# A nanobody against a bacterial nuclear transport factor 2 family protein

An arginine on one of the target's helices stands out at this site, because both CDR1 and CDR3 of the starting nanobody hydrogen-bond to it through their backbones. The target is a bacterial protein of the nuclear transport factor 2 family. All structures and binding outcomes here come from computation, not experiment.

Target sequence: MLRLQPFWEKRASARDQNTMATEAEKSSIAENFIAALRNRDWKLLHTLFTEDAVWSLPGSSLISGEAQGADAVVVRARLITSYNLTFTLKHILIGQYGVALSLNNTAERDGKILDEHLATVFSLRNGKIARIDTYLSDVDMANAFFV

Starting nanobody: QVQLQESGGGLVAAGGSLRLSCAASGNLSRFLVMGWYRQAPGKERELVASIIVEKKTDYADSVKGRFTISRDNAKNTVYLAMASLKPEDTAVYYCAAAFNLGPRGGRYRPEDWDYWGQGTQVTVSS

A model of the two together, with the target as the first chain:
Amino acid sequence: MLRLQPFWEKRASARDQNTMATEAEKSSIAENFIAALRNRDWKLLHTLFTEDAVWSLPGSSLISGEAQGADAVVVRARLITSYNLTFTLKHILIGQYGVALSLNNTAERDGKILDEHLATVFSLRNGKIARIDTYLSDVDMANAFFV
Amino acid sequence: QVQLQESGGGLVAAGGSLRLSCAASGNLSRFLVMGWYRQAPGKERELVASIIVEKKTDYADSVKGRFTISRDNAKNTVYLAMASLKPEDTAVYYCAAAFNLGPRGGRYRPEDWDYWGQGTQVTVSS
């Protein structure tokens, strides 16, 4: 007769692996992410993700929706940087299971102004980024700019 | 190195349809832009259609409404669906790929592409 284990016991074991990342390790991942974007270091950026990583970004713009897999995540980053944004890091925010960037992104293109504040929230698995959830201050502005 | 190989060309009667495929030997998702060019005898190679990631498409005026570009990263393939074909569509069709957007956000010149296919002949009989 198989003994059923409670759901939280199985999830607690997986969460213990994720919550064992130190604040310094979380900060290093976030710093490497923004450094890779600023330096256009796509090889470094790719190493930060699990192979099955997902990037979710709101809106209906060219950069919006889900990007599935590390290759697609890096392609989205390359597309975003092709708009020549200025990335202003405000804070690295430490979470129980991950880390987030508080950013202000600015740009001007074809008479359109981008001035958005955003959170880029990383969910970690085994020391790598398994998921990015992006939160934007003005989705309509992003939809109009990223065309 | 990535290799691009076109297929699906051939002879078709005016008003007919063809679907071209471009298979990539490597991971297609690494390219921001895929495109189809054509070159008719005695003419310069012209951009027919382009697609940025899986979303933004652009077409030459001469093919708008008749041709559709798409890409399937899971199958490592880019397609050009051609309908209502005309004799003036007769050309060698080339697939192309680029890692980055061109200098003015989609204004592509032949030198802006990183890889080219060998081409496939499309002949539309009158």
């Amino acid at each position: 007769m198989l003994r059923l284990q409670p759901f939280w016991e199985k999830r607690a074991s997986a969460r213990d692996q994720n919550t064992m990342a130190t604040e310094a390790e979380k900060s290093s991942i976030a710093e490497n992410f923004i450094a890779a974007l600023r330096n256009r270091d796509w090889k470094l950026l790719h190493t930060l993700f699990t192979e099955d990583a997902v990037w979710s970004l709101p809106g209906s713009s060219l950069i919006s929706g889900e990007a599935q897999g590390a290759d697609a995540v890096v392609v989205r980053a390359r597309l975003i940087t092709s708009y020549n944004l200025t990335f202003t890091l405000k804070h690295i925010l430490i979470g129980q299971y991950g880390v987030a960037l508080s950013l202000n992104n600015t740009a001007e293109r074809d008479g359109k102004i981008l001035d958005e504040h955003l959170a880029t929230v990383f969910s970690l698995r085994n020391g790598k980024i398994a998921r990015i959830d992006t939160y934007l201050s003005d989705v309509d502005m992003a939809n109009a700019f990223f065309v | 190195q990535v290799q691009l190989q076109e297929s699906g060309g051939g002879l078709v009667a005016a008003g007919g349809s063809l679907r071209l495929s471009c298979a990539a030997s490597g991971n297609l998702s690494r390219f921001l832009v895929m495109g189809w060019y054509r070159q008719a005898p005695g003419k310069e190679r012209e951009l027919v259609a382009s697609i940025i990631v899986e979303k933004k498409t652009d077409y030459a005026d001469s093919v708008k409404g008749r041709f559709t570009i798409s890409r399937d990263n899971a199958k490592n393939t880019v397609y050009l669906a051609m309908a209502s074909l005309k004799p003036e569509d007769t050309a060698v069709y080339y697939c192309a790929a680029a890692f980055n957007l061109g200098p003015r956000g989609g204004r592509y010149r032949p030198e802006d592409w990183d890889y080219w296919g060998q081409g496939t002949q499309v002949t539309v009989s009158s």

Numbering is sequential along each chain, with no antibody scheme applied. The arginine is the target's Arg78. Every swap is made in the nanobody and judged against the template, meaning the best design so far.

## The helical face

Q: The binder's Leu32, in CDR1, rests on the target's Val75, Arg78 and Leu79, and its Leu101, in CDR3, lies against the target's Leu79 and Ser82. Should L32W with L101S be considered a gain-of-binding variant?

A: No, it is predicted to lose binding. The variant has no reliable pose, so its contacts cannot be read. Tryptophan may be too bulky, or serine too small and polar.

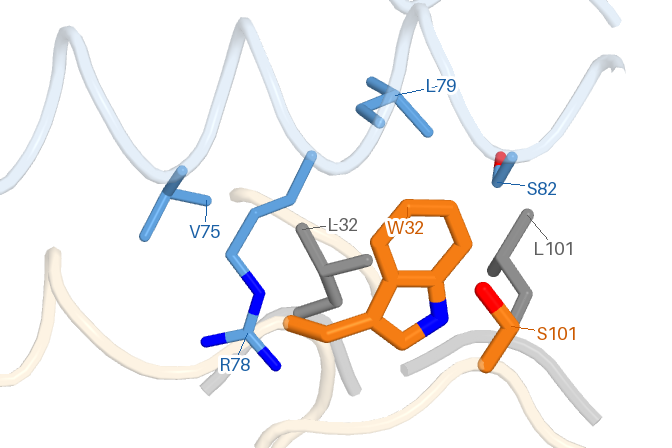
Swaps L32W and L101S near the target's Val75, Arg78, Leu79 and Ser82, with old side chains gray, new ones orange and target residues blue. Here and below, any dashes link polar atoms that lie close in one sampled model; only those that persist from model to model count as bonds in the text.

Q: In what direction, if any, would replacing those same leucines through L32D and L101I move binding?

A: Downward, by prediction, and the pose is again uncertain. Aspartate would bring charge to a largely nonpolar patch, while isoleucine changes the shape at 101. Either could be responsible.

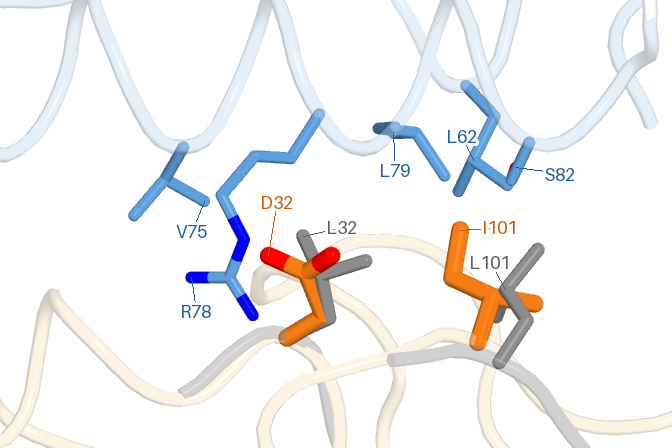
Swaps L32D and L101I, laid onto the earlier pose, near the target's Leu62, Val75, Arg78, Leu79 and Ser82.

Q: Does a variant with L32F and L101K at these helix contacts bind less well than the template?

A: Yes, it is expected to bind less well, and no dependable pose emerges. The leucines probably suit this surface, though paired swaps cannot tell us which matters more.

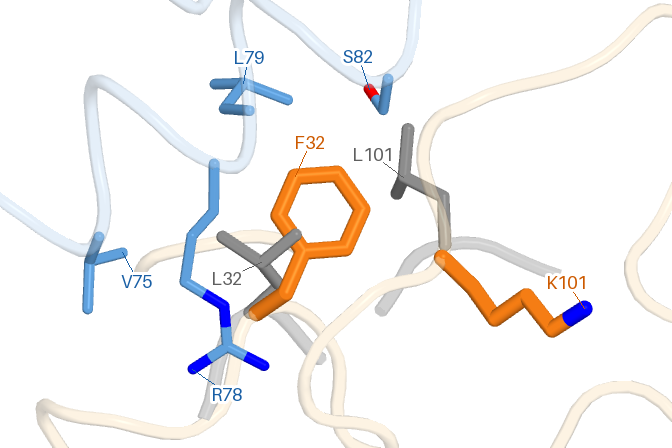
Swaps L32F and L101K near the target's Val75, Arg78, Leu79 and Ser82.

## The middle of CDR3

Q: The binder's Gly105 only grazes the target's Arg109. Should G105Y count as a gain-of-binding swap?

A: Yes, the predicted gain is large. Tyrosine settles against the target's Arg109, Asp110, Lys112 and Val147 and hydrogen-bonds to the backbone of Phe145. Its ring probably covers surface that glycine leaves bare, including the nonpolar stems of the charged side chains. Elsewhere, the binder's Ser29 and Asn100 gain hydrogen bonds, while Asn27 loses one. G105Y enters the template.

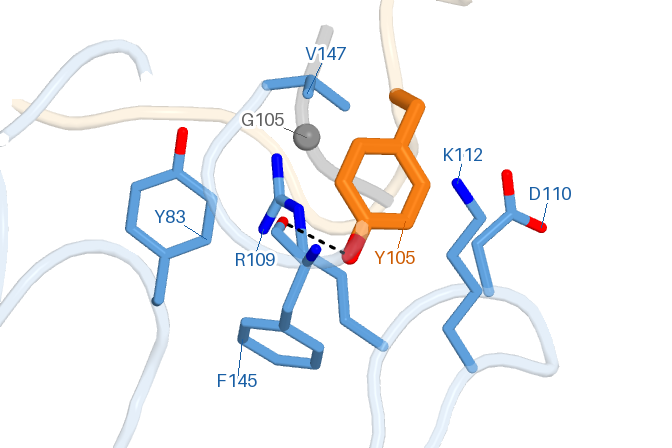
Swap G105Y, with the old binder laid onto the new pose, near the target's Tyr83, Arg109, Asp110, Lys112, Phe145 and Val147.

Q: The binder's Ile52, in CDR2, touches the target's Leu62, and Tyr105 holds the contacts just described. Which way, if any, would I52L with Y105A move binding?

A: Sharply downward in the prediction. Leu52 meets the target's Leu79 instead, Ala105 hardly reaches Arg109 and Asp110, and the binder's Leu101 leaves the helix. Losing the ring is a likely cause, but I52L may contribute.

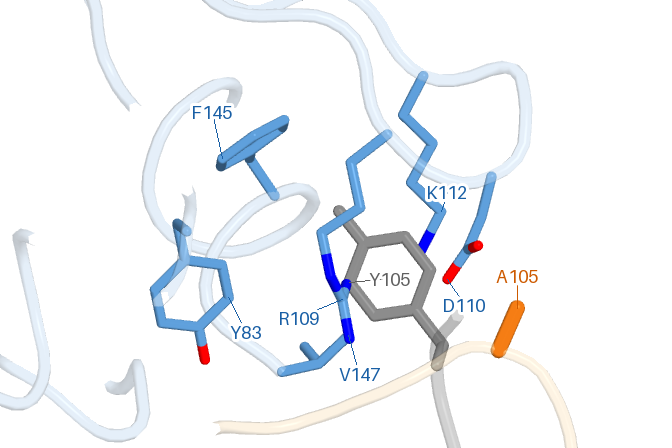
Swap Y105A near the target's Tyr83, Arg109, Asp110, Lys112, Phe145 and Val147.

Q: The template's Leu101 nestles against the target's Leu79, Ser82 and Tyr83. Does the L101A variant bind less well?

A: Yes, modelled binding is weaker. Alanine just brushes Ser82, and the pose shifts. This single swap suggests that leucine's nonpolar bulk helps seat the nanobody on the helix.

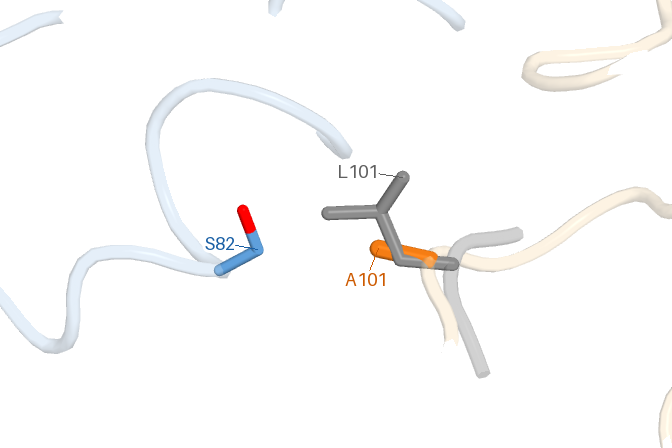
Swap L101A, with the old binder laid onto the new pose, beside the target's Ser82.

## Backbone contacts along Arg78 and Arg109

Q: The binder's Ser29 makes a backbone hydrogen bond to the target's Arg78. Its Arg104 makes one to the target's Arg109 and leans on Asp110. Is S29D with R104P a gain-of-binding variant?

A: No, it is computed to lose binding. Both bonds disappear, with Asp29 only skimming the target's Val75 and Arg78, and Pro104 resting on Arg109. The binder's Tyr105 also loses part of its hold, including the Phe145 bond. Proline may distort the loop, or aspartate may be unwelcome near the target's Asp71.

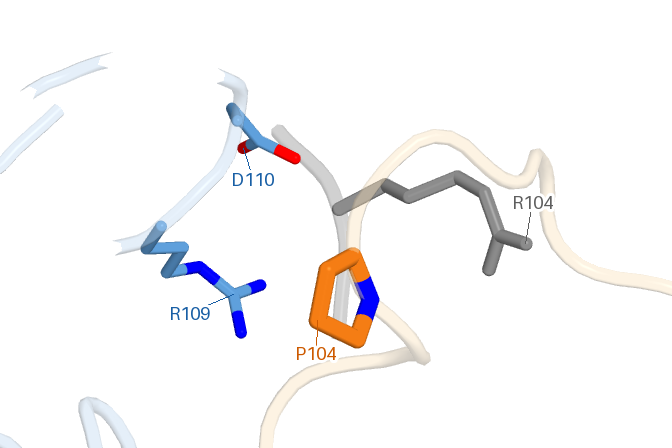
Swap R104P near the target's Arg109 and Asp110.

Q: The backbone of the binder's Gly102 hydrogen-bonds to the target's Arg109. In what direction, if any, would G102P move binding?

A: Upward, as predicted. Proline keeps that bond, and the binder's Leu101 backbone replaces Asn100 as the partner of the target's Ser82. The contacts explain little, but proline may stiffen CDR3 in a useful shape. The template takes on G102P.

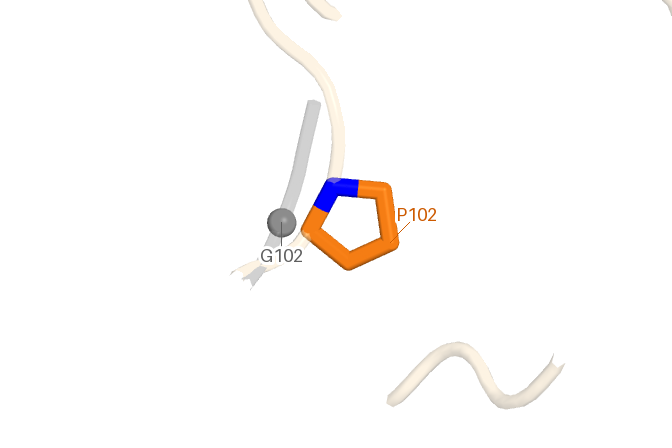
Swap G102P, with no target residue close enough to be drawn.

Q: The binder's Phe99 now makes only glancing contact with the target's Arg78. Does the F99E variant bind less well than the template?

A: No, it is expected to bind about as well. Glu99 bonds to Arg78 through its backbone, with no salt bridge, and the bond to the target's Ser82 returns to Asn100. The phenyl ring seems dispensable, but the swap is not kept here.

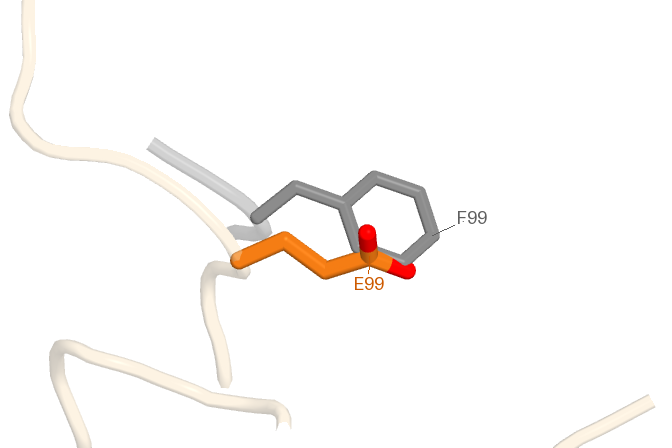
Swap F99E, with no target residue near enough to be shown.

Q: The binder's Phe99 grazes the target's Arg78, and its Pro103 grazes Arg109 and Asp110. Should F99S with P103Y be considered a gain?

A: No, it brings a large predicted loss. Neither new residue makes much contact, and the binder's Leu101 and Arg104 lose their backbone bonds. Since position 99 tolerates glutamate, the missing proline is a plausible but unproven cause.

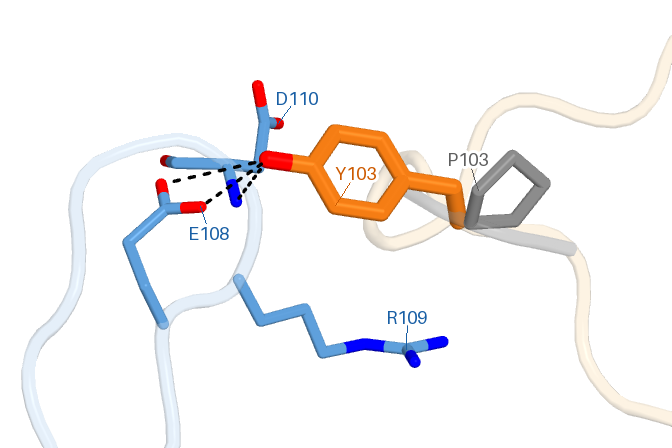
Swap P103Y near the target's Glu108, Arg109 and Asp110.

## The patch around Asp110 and Phe145

Q: The template's Tyr105 lies against the target's Arg109, Asp110, Lys112, Phe145 and Val147, with hydrogen bonds to Asp110 and Phe145. Its Phe31, in CDR1, scarcely meets the target's Arg78. Where would F31L with Y105R move binding?

A: Far downward, computationally. Leu31 remains peripheral, while Arg105 forms a salt bridge with Asp110 and gives up the rest of the patch. A charge pair apparently cannot replace the broad contact, although F31L may share the blame.

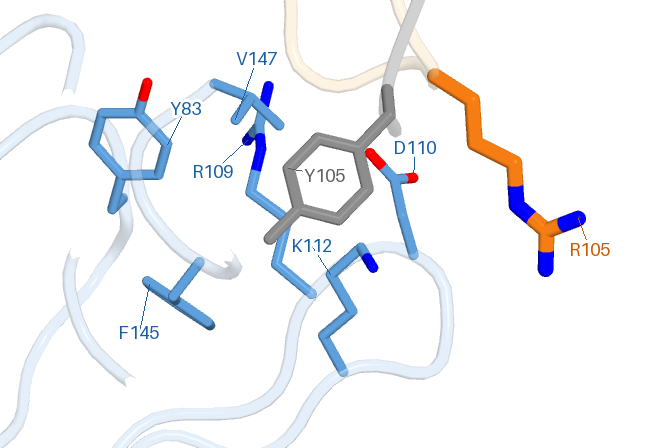
Swap Y105R near the target's Tyr83, Arg109, Asp110, Lys112, Phe145 and Val147.

Q: The binder's Pro103 sits at the edge of the patch that Tyr105 covers. Does P103K with Y105S bind less well than the template?

A: Yes, predicted binding falls. Lys103 hardly meets the target's Arg109, and Ser105 makes only a hydrogen bond to Asp110. Serine has a hydroxyl but probably lacks the reach, though the two swaps cannot be separated.

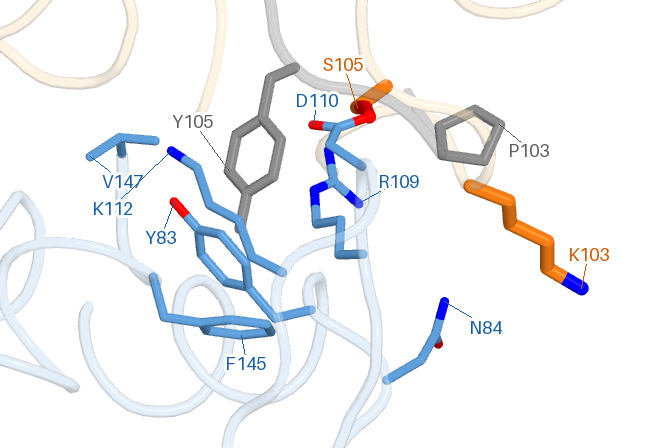
Swaps P103K and Y105S near the target's Tyr83, Asn84, Arg109, Asp110, Lys112, Phe145 and Val147.

Q: Is Y105H, which puts a different aromatic ring on that patch, a gain-of-binding swap?

A: No, modelled binding drops steeply. Histidine merely brushes the target's Asp110, and the binder's Ser29, Leu101 and Arg104 lose backbone bonds. This smaller, more polar ring seems unable to span the patch.

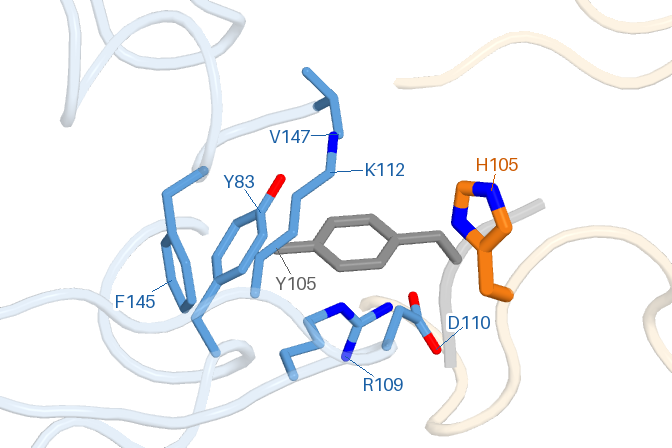
Swap Y105H near the target's Tyr83, Arg109, Asp110, Lys112, Phe145 and Val147.

Q: In what direction, if any, would Y105L, a purely nonpolar replacement for that tyrosine, move binding?

A: Strongly downward, by prediction. Leucine keeps contact only with the target's Val147, and the same backbone bonds go. Tyrosine's length, flat ring and hydroxyl probably work together.

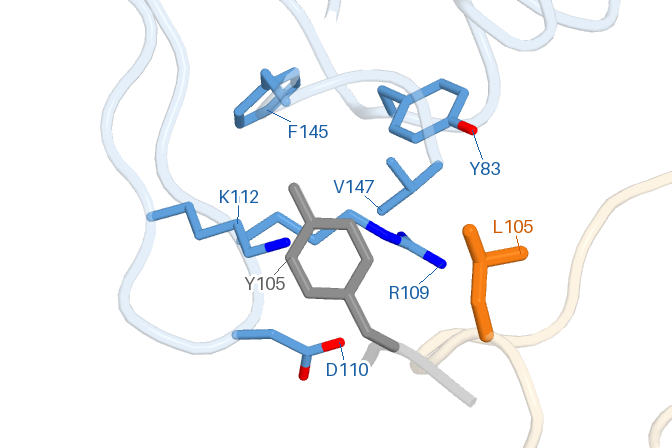
Swap Y105L near the target's Tyr83, Arg109, Asp110, Lys112, Phe145 and Val147.

## The borders of the site

Q: The binder's Ser29 bonds to the target's Arg78 through its backbone, and its Phe99 lightly touches the same residue. Does S29L with F99E bind less well than the template?

A: No, it is predicted to bind better. Leu29 keeps the bond and adds contact with the target's Asp71 and Val75, while Glu99 makes its own backbone bond to Arg78. Since F99E alone is neutral in this template, leucine's added packing is the likelier source of the gain. Both swaps are carried forward.

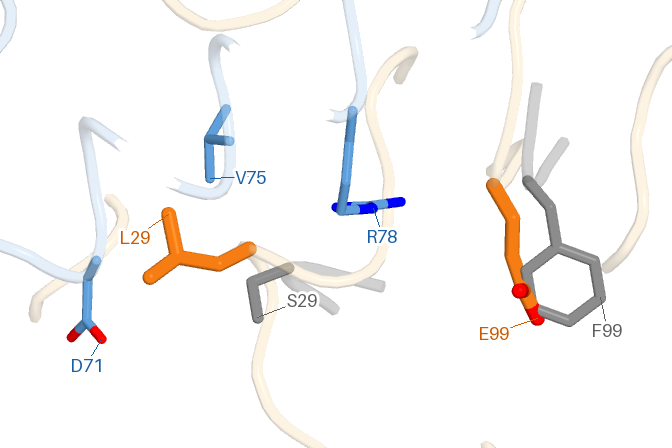
Swaps S29L and F99E near the target's Asp71, Val75 and Arg78.

Q: The binder's Trp113, in CDR3, has no lasting contact with the target. Should W113Y be considered a gain-of-binding variant?

A: No, computed binding is about neutral. Tyr113 also stays off the target, which probably explains the result, although the binder's Tyr105 picks up packing against the target's Phe145. The template is unchanged.

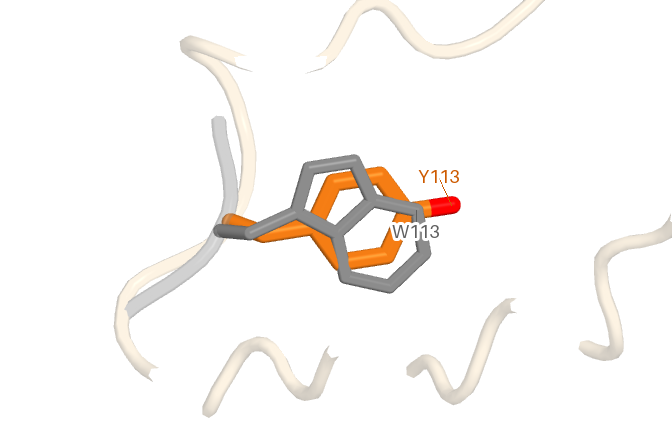
Swap W113Y, with no target residue close enough to appear.

## What the target wants from a binder

The best design overall carries S29L, F99E, G102P and G105Y. It is predicted to bind far better than the start, with a confidently modelled interface.

Final nanobody: QVQLQESGGGLVAAGGSLRLSCAASGNLLRFLVMGWYRQAPGKERELVASIIVEKKTDYADSVKGRFTISRDNAKNTVYLAMASLKPEDTAVYYCAAAENLPPRYGRYRPEDWDYWGQGTQVTVSS

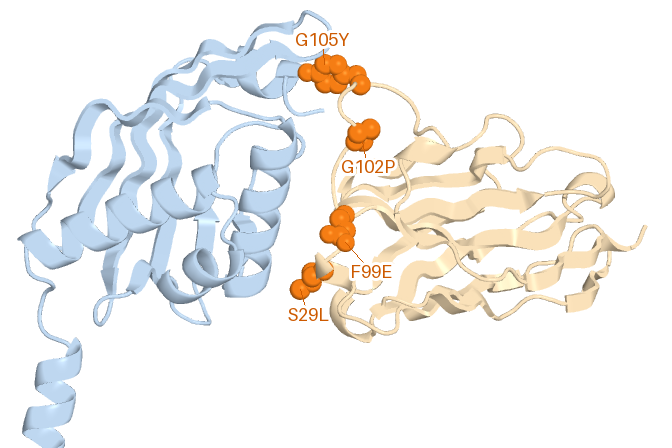
The whole final complex, with the target pale blue, the binder pale orange and side chains that differ from the start as orange spheres.

The predictions favor tyrosine at binder position 105, spanning the target's Arg109, Asp110, Lys112 and Val147 and bonding to the Phe145 backbone. On the helical face from Asp71 to Tyr83, they favor leucines at binder positions 29 and 101, and probably at 32, which is only tested in paired swaps.

The target's Arg78 and Arg109 take hydrogen bonds from the binder's backbone, so loop shape appears to matter more there than opposite charge. Proline is favored at binder position 102, and Pro103 and Arg104 seem worth keeping. The binder's Ile52 and Lys55 hold the target's Leu62 loop, though neither is tested alone, and positions 99 and 113 allow some variation.

The predictions argue against shrinking Leu101, replacing both Leu32 and Leu101, or trading Tyr105 for a side chain that offers only a charge, a hydroxyl, a smaller ring or nonpolar bulk.